# Recognizing a helix and strand surface on an SCP2 domain

A protein surface that mixes flexible charged side chains, hydrophobic patches and exposed backbone makes competing demands. A partner must cover the nonpolar parts while replacing the hydrogen bonds that the polar parts would otherwise make with water. Here the surface belongs to an SCP2 domain-containing protein from Euteleostomi, and the binder is a 112-residue nanobody. All structures and binding effects are model predictions, so experiments could disagree.

Target sequence: MRRSAAGHRRSDSLGAGRDDAVRSQTGGLQSDLVFAEIGRRIRDAGQELVKKVNAVFGWEISRDGRTVREWTMDLKTGGGSLRSGASKADVIFTVSDEDFMEVVKGKLNPQKAFFSGKLKVRGNIMLSQKLEAVLKDYAKL

Starting nanobody: EVQLVESGGGLVQAGGSLRLSCVASGITLEGNVQAWYRQPPGNERDWVATIVMEATLYADSVKGRFTVSRDNAKNTLYLQMNSLEPEDTATYYCWDSGENIWGQGTLVTVSS

Structure prediction before any mutation:
């Protein structure tokens, strides 16, 4: 990235949302880019995330009323991991791609999304309190 | 046993092309997030490209020259590198999010 490209960015910086022309070739969901960035954060600082979260999060991302992506975000074991597909999870969040992006960008409050039915939660609902830690810092996507 | 094995590196003249492969065993790549990184001699590991589902992302320094792709039937990640420059000289690594693992790397040397 910019900050970025000059011999520095030791850490990777996934350019999620940075190039719309590349997006036209891919045809994927906007949330895919956020999950790619979450994957990078797990790679770089997964042990820290595991200590803070200590839970397995499931995600069901929908489009047009249908689940089109499932993610299992393991922030409980080892250095963390992010897998496609459904697996045993402590809490499962169901949300549309559009509403997920609004939450990530800070335009839709997660609590308001929950009470309006835009964000559904199953399992240990108390883990919703850790959602901000998981989604923090992706508003620029 | 879970592992990623890169191959396809070697010595190539500037302007040339190489195709790197990353074969996964013990995990399925399809659906997960994969990335290519490179570490130039004496430098830190830099991000090159990411693929997730149908989406691809590239570092500015390689955009237009490199293409990341995945063959799900072969459980293999690829990096097609065209118009290579001496600054592309590095050890290239693949990474997968599902087990949060790296490969061992493959060396690419671009001579002027």
């Amino acid at each position: 990235m910019r900050r970025s490209a000059a011999g520095h960015r030791r850490s990777d910086s996934l350019g999620a949302g940075r190039d719309d022309a590349v997006r036209s070739q891919t045809g994927g969901l906007q949330s895919d880019l956020v999950f790619a960035e979450i994957g990078r954060r797990i790679r770089d600082a997964g042990q820290e995330l595991v200590k803070k979260v200590n839970a397995v999060f499931g995600w069901e991302i929908s489009r047009d009323g249908r689940t089109v992506r499932e993610w299992t975000m393991d922030l409980k074991t080892g250095g963390g991991s992010l897998r496609s597909g459904a697996s045993k999870a402590d809490v499962i969040f169901t949300v549309s791609d559009e509403d997920f992006m609004e939450v990530v960008k800070g335009k839709l409050n997660p609590q308001k999304a929950f009470f309006s039915g835009k964000l559904k939660v199953r399992g240990n609902i108390m883990l919703s309190q850790k959602l901000e830690a998981v989604l923090k810092d992706y508003a620029k996507l | 046993e879970v592992q990623l094995v890169e191959s396809g590196g070697g010595l190539v003249q500037a302007g040339g092309s190489l195709r790197l492969s990353c074969v996964a065993s013990g995990i399925t790549l399809e659906g997960n997030v994969q990335a290519w990184y490179r570490q130039p001699p004496g430098n830190e590991r830099d991000w090159v490209a990411t693929i997730v589902m149908e989406a691809t992302l590239y570092a500015d320094s390689v955009k237009g020259r490199f293409t990341v792709s995945r063959d799900n039937a072969k459980n293999t990640l690829y990096l097609q590198m065209n118009s290579l420059e001496p600054e592309d000289t590095a050890t290239y690594y693949c990474w997968d999010s599902g087990e949060n693992i790296w490969g061992q790397g493959t060396l690419v040397t671009v001579s002027s």

Residues are numbered sequentially along each chain, rather than by an antibody scheme. Initially, the binder's CDR1 and CDR2 loops gather around target Ala36 and Trp71, CDR3 runs along the target strand at Leu82, and framework residues Tyr37 and Trp102 meet target Arg43. Every substitution is made in the binder, and each design is built from and compared with the best so far, the incumbent.

## Ala55Gly + Trp95Tyr + Asn100Leu

This combination is predicted to weaken binding greatly, and no reliable pose emerges. In the incumbent's CDR3, Trp95 lies against target Gly39 and Arg43, while Asn100 hydrogen-bonds to the backbone of target Ile42, Gly79 and Gly80. Leucine's side chain cannot make such bonds, and tyrosine offers a smaller ring. Ala55 in CDR2 only grazes target Leu33, but the blame cannot be divided.

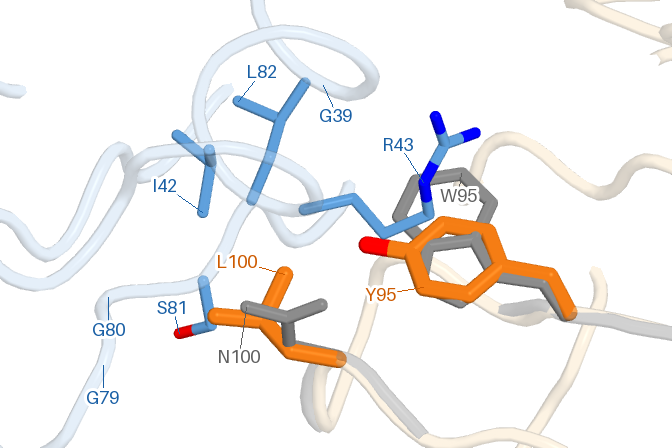
Trp95Tyr and Asn100Leu, laid onto the earlier pose near target Gly39, Ile42, Arg43 and Gly79 to Leu82, with old side chains gray, new ones orange and target residues blue. Throughout, dashed lines are the polar contacts of just the one model drawn; the text counts only contacts that most of the models share.

## Gly98Ser

The modelled interface deteriorates with Gly98Ser. Serine keeps this CDR3 position's backbone hydrogen bonds to target Leu82 and Arg83, but the binder shifts. Its Trp47 reaches target Arg40, and its Asn100 loses the bond to target Ile42. Glycine may permit a loop shape that a side chain disturbs.

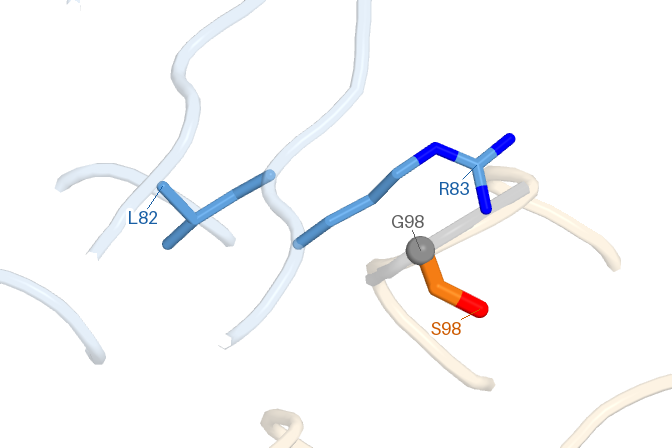
Gly98Ser beside target Leu82 and Arg83.

## Gly31Leu + Met53Lys + Glu54Leu

These substitutions bring a large predicted loss, leaving the binder's placement uncertain. Gly31 in CDR1 previously brushes target Trp71 and Ser84, and Glu54 in CDR2 brushes target Gly27. Met53 rests on target Asp32 and Arg69, where lysine could meet both attraction and repulsion. No single cause is isolated.

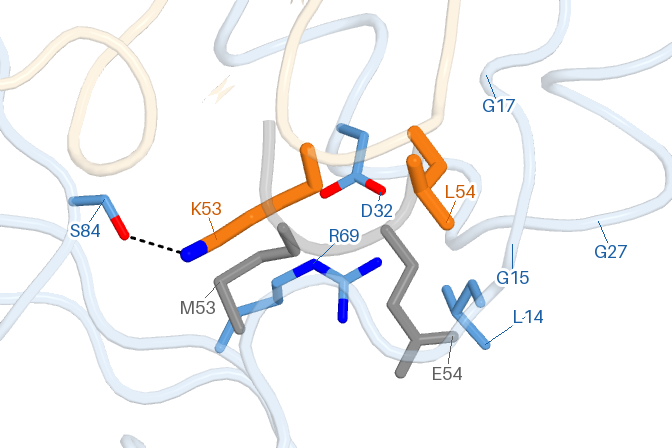
Met53Lys and Glu54Leu with target Leu14, Gly27, Asp32, Arg69 and Ser84.

## Gly31Val

Alone, Gly31Val is predicted to be very harmful, and the model finds no convincing complex. Glycine's faint contact with target Trp71 and Ser84 hardly explains this. Valine branches next to the backbone, so it may crowd the site or restrict the shape of CDR1.

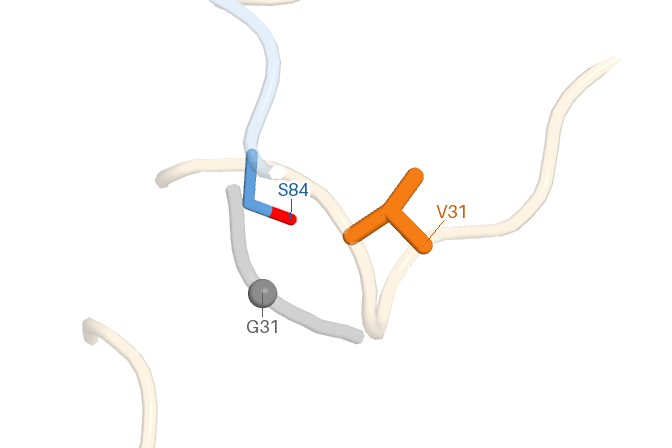
Gly31Val beside target Ser84.

## Gly31Thr + Glu54His + Ser97Thr

The modelled interface deteriorates severely, with no dependable pose. Threonine branches as valine does at position 31, and histidine removes the negative charge at 54. In CDR3, Ser97 fits against target Leu82 and bonds to its backbone through both main chain and side chain, an arrangement that an extra methyl group might crowd. Any of these changes could contribute.

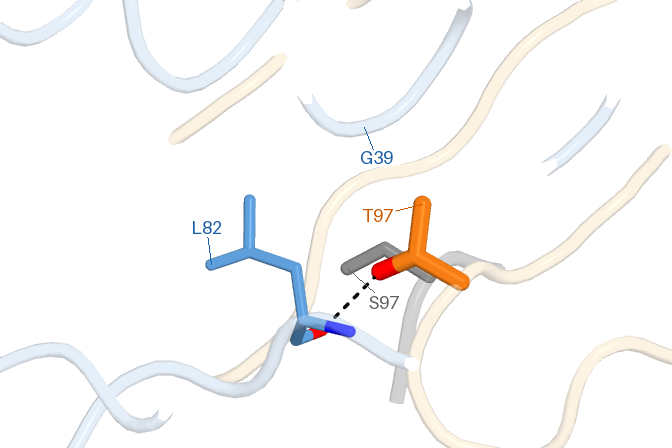
Ser97Thr near target Gly39 and Leu82.

## Val33Phe + Thr56Ser + Glu99Gln

A large predicted loss follows, and the binder has no well-defined position. Val33 in CDR1 normally nestles against target Ala36 and Trp71, where phenylalanine may be too bulky. Glutamine also gives up the salt bridge between CDR3's Glu99 and target Arg83, whereas Thr56 in CDR2 has no persistent contact to lose. The effects remain entangled.

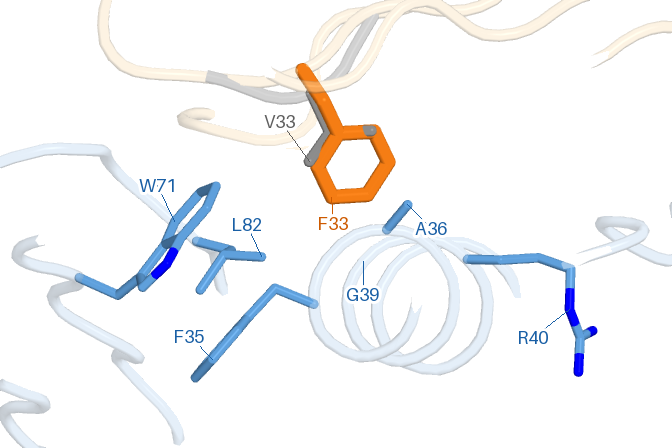
Val33Phe laid onto the earlier pose among target Phe35, Ala36, Gly39, Trp71 and Leu82.

## Thr56Trp

Thr56Trp is predicted to strengthen binding, and this design becomes the incumbent. Where threonine makes no lasting contact, tryptophan lightly touches target Ser24 and Thr26. The pose adjusts, bringing binder Met53 against target Trp71 and binder Asn100 against target Ile42. The benefit may come more from this reseating than from the ring's own contacts.

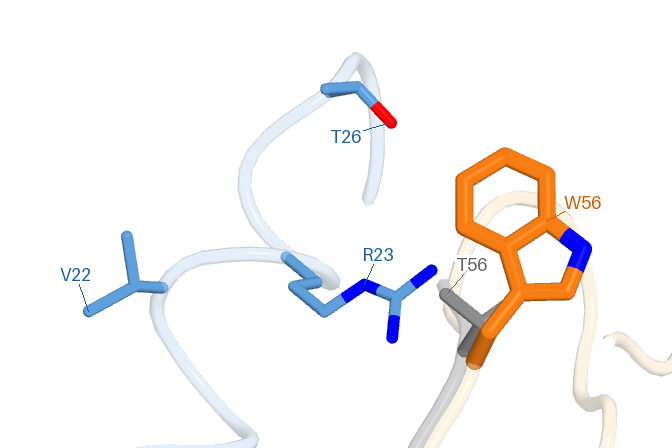
Thr56Trp near target Val22, Arg23 and Thr26.

## Trp56Phe + Leu57Met + Gly98Thr

Together these are predicted to weaken binding sharply, and no trustworthy pose remains. They shrink the ring at 56, replace the CDR2 leucine that sits on target Leu33, and add a branched side chain where CDR3 pairs with target Leu82. The earlier serine result makes Gly98Thr a suspect, though an unproven one.

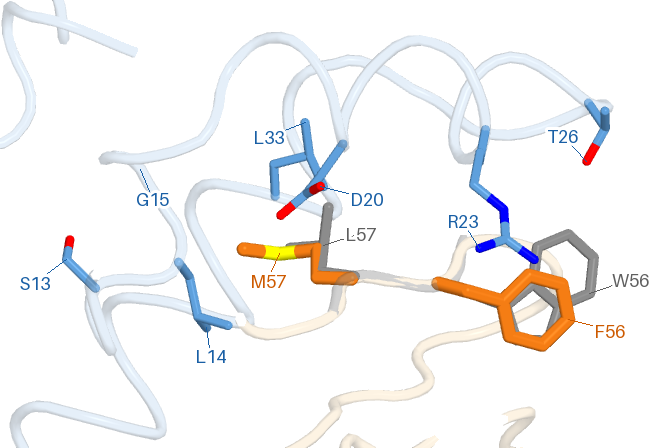
Trp56Phe and Leu57Met laid onto the earlier pose near target Leu14, Arg23, Thr26 and Leu33.

## Met53Phe

Met53Phe produces a large predicted loss. The binder moves, yet phenylalanine touches the same target residues as methionine: Asp32, Arg69 and Trp71. The contacts do not explain the result, although a rigid ring may adapt less readily to this CDR2 setting.

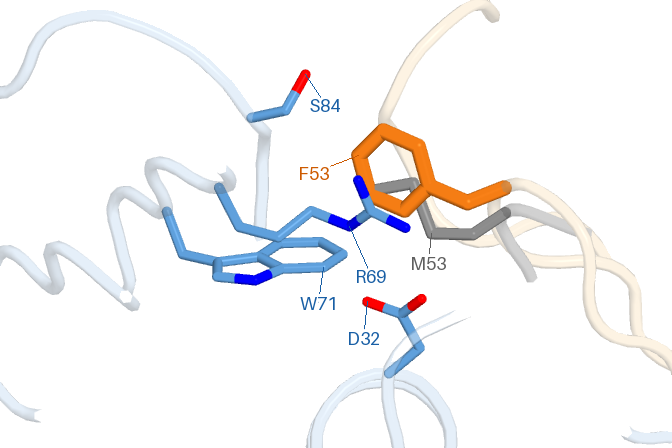
Met53Phe with target Asp32, Arg69, Trp71 and Ser84.

## Glu99His

This substitution is predicted to be harmless but no real advance, so the incumbent stays. The salt bridge to target Arg83 becomes a hydrogen bond, suggesting that a polar partner suffices here without a negative charge.

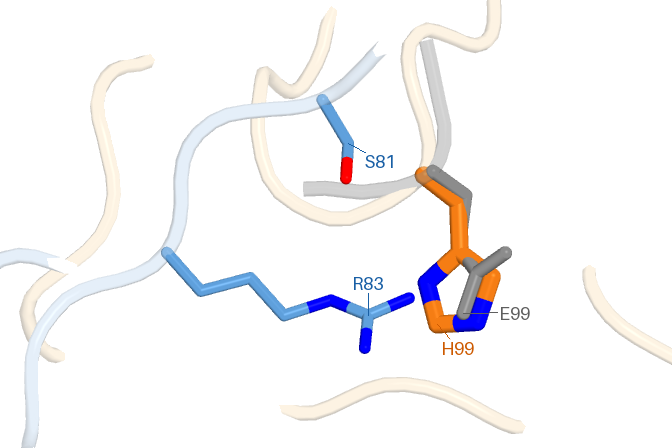
Glu99His beside target Ser81 and Arg83.

## Leu57Ala

With Leu57Ala, the modelled interface deteriorates greatly. Alanine no longer reaches target Leu33, and the pose changes. Binder Met53 leaves target Trp71, while binder Asn100 loses both its packing and its hydrogen bond with target Ile42. The leucine pair appears to steady the binder as far away as CDR3.

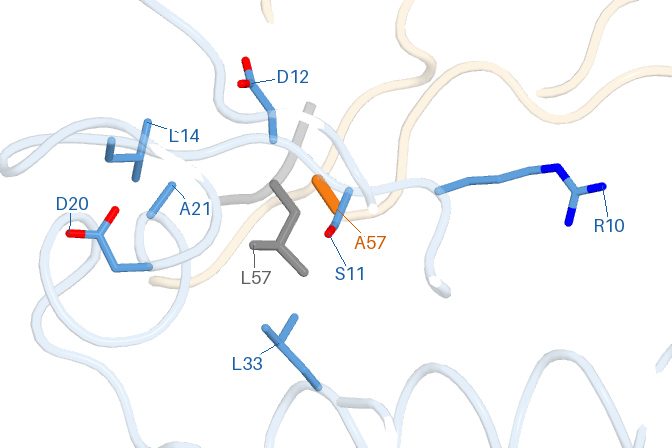
Leu57Ala near target Leu14, Asp20, Ala21 and Leu33.

## Trp95Lys

Trp95Lys is predicted to be very harmful, yielding no credible binding geometry. Tryptophan's broad face covers target Gly39 and lies against target Arg43. Lysine probably fails to fill that space, and it brings positive charge toward the arginine.

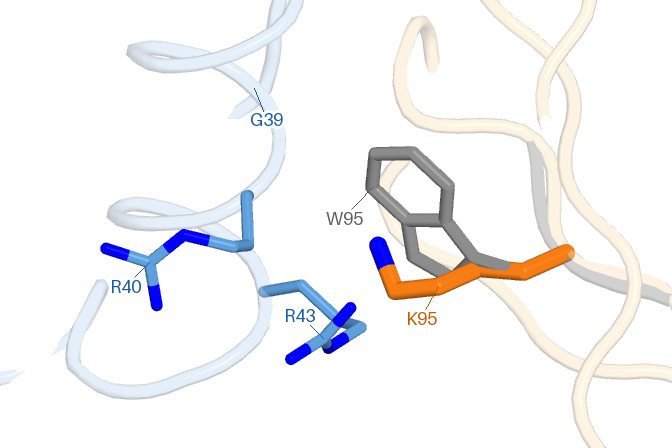
Trp95Lys laid onto the earlier pose near target Gly39, Arg40 and Arg43.

## Gly31Asn

A predicted gain makes Gly31Asn the new incumbent. The pose shifts, but asparagine, like glycine, only skims target Trp71 and Ser84, so the contacts offer little explanation. Asparagine tolerates backbone conformations that suit glycine and disfavor valine, threonine and leucine. That would fit every design at this position, although the threonine and leucine designs carry other substitutions and all three lack Trp56.

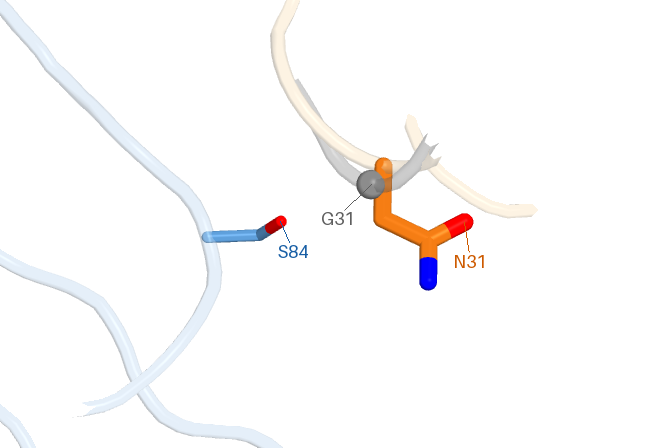
Gly31Asn beside target Ser84.

## Met53Phe + Ala55Val + Trp56Thr

The modelled interface improves, and all three substitutions pass into the incumbent. In the shifted pose, Phe53 lies against target Arg69, Trp71 and Ser84, leaving target Asp32. Val55 extends alanine's light touch on target Leu33 to Gln25, Thr26, Gly28 and Asp32. Restoring Thr56 gives up the packing that tryptophan has by now made with target Gln25, while binder Asn32 gains a hydrogen bond to target Ser84.

Met53Phe alone is predicted to be very harmful in the earlier background, so its value apparently depends on its neighbors, perhaps including Asn31. No one substitution can claim the gain.

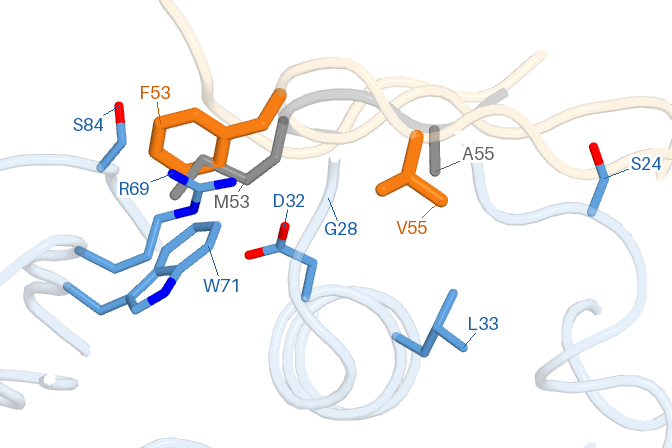
Met53Phe and Ala55Val among target Gly28, Asp32, Leu33, Arg69, Trp71 and Ser84.

## Glu54Lys + Ser97Asp + Gly98Asn

This set is predicted to weaken binding drastically, and the pose is unresolved. In the incumbent, Glu54 rests on target Gly27 and Gly28 and forms a salt bridge with target Arg69, which lysine would be expected to repel. The other substitutions enlarge the residues paired with target Leu82. Either disturbance could be responsible.

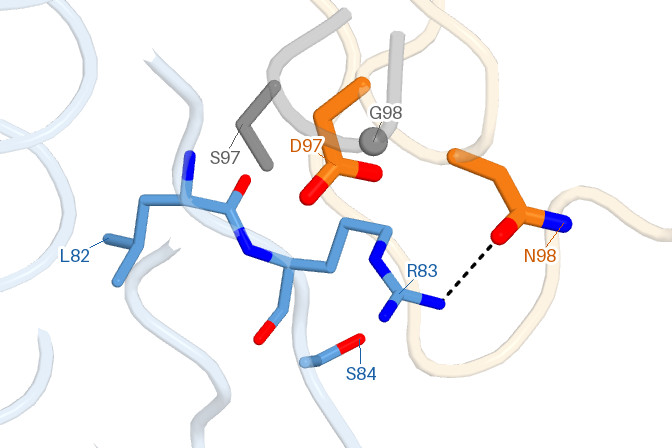
Ser97Asp and Gly98Asn along target Leu82, Arg83 and Ser84.

## Phe53Leu

Phe53Leu gives a large predicted loss, with no firm placement of the binder. Leucine remains hydrophobic but lacks the flat face that phenylalanine presents to target Arg69, Trp71 and Ser84. Since methionine serves in earlier incumbents, the requirement is probably a shape matched to the surrounding loop, rather than aromaticity itself.

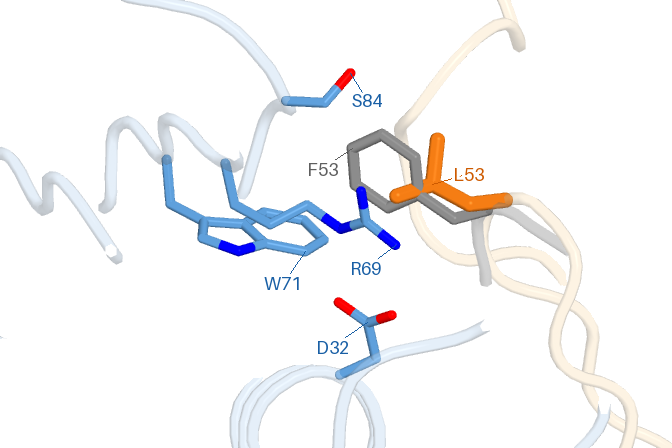
Phe53Leu laid onto the earlier pose near target Asp32, Arg69, Trp71 and Ser84.

## The resulting complex

The best design carries Gly31Asn + Met53Phe + Ala55Val, with position 56 back to threonine. It is predicted to bind far better than the starting nanobody, through a confidently modelled interface in which the backbone of binder Asn31 also bonds to target Ser84.

Final nanobody: EVQLVESGGGLVQAGGSLRLSCVASGITLENNVQAWYRQPPGNERDWVATIVFEVTLYADSVKGRFTVSRDNAKNTLYLQMNSLEPEDTATYYCWDSGENIWGQGTLVTVSS

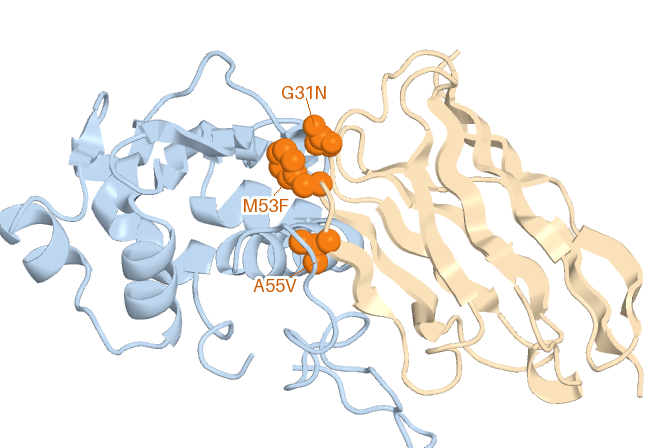
The whole final complex, with the target pale blue, the binder pale orange and side chains that differ from the start as orange spheres.

## What this target asks of a binder

The predictions favor closely fitted nonpolar contacts on the target's helix and Trp71. Binder Val33 and Val52 cover target Ala36 and Trp71, Leu57 reaches target Leu14 and Leu33, and Trp95 spans target Gly39 and Arg43, supported at the arginine by Tyr37 and Trp102. Phe53 is favored in the company of Asn31, Val55 and Thr56.

On the polar side, the models retain small binder residues, Ser97 and Gly98, against the backbone of target Leu82, and Asn100 against the backbone of target Ile42, Gly79 and Gly80. Binder Asn31 and Asn32 bond to target Ser84, and Glu54 pairs with target Arg69. Target Arg83 accepts either glutamate or histidine at binder position 99.

The predictions argue against valine at binder position 31, alanine at 57, lysine at 95, a side chain at 98, and changing position 53 without regard to its neighbors. Bulk at 33 or 97, positive charge at 54 and a nonpolar residue at 100 are also suspect, though that evidence comes only from combined substitutions.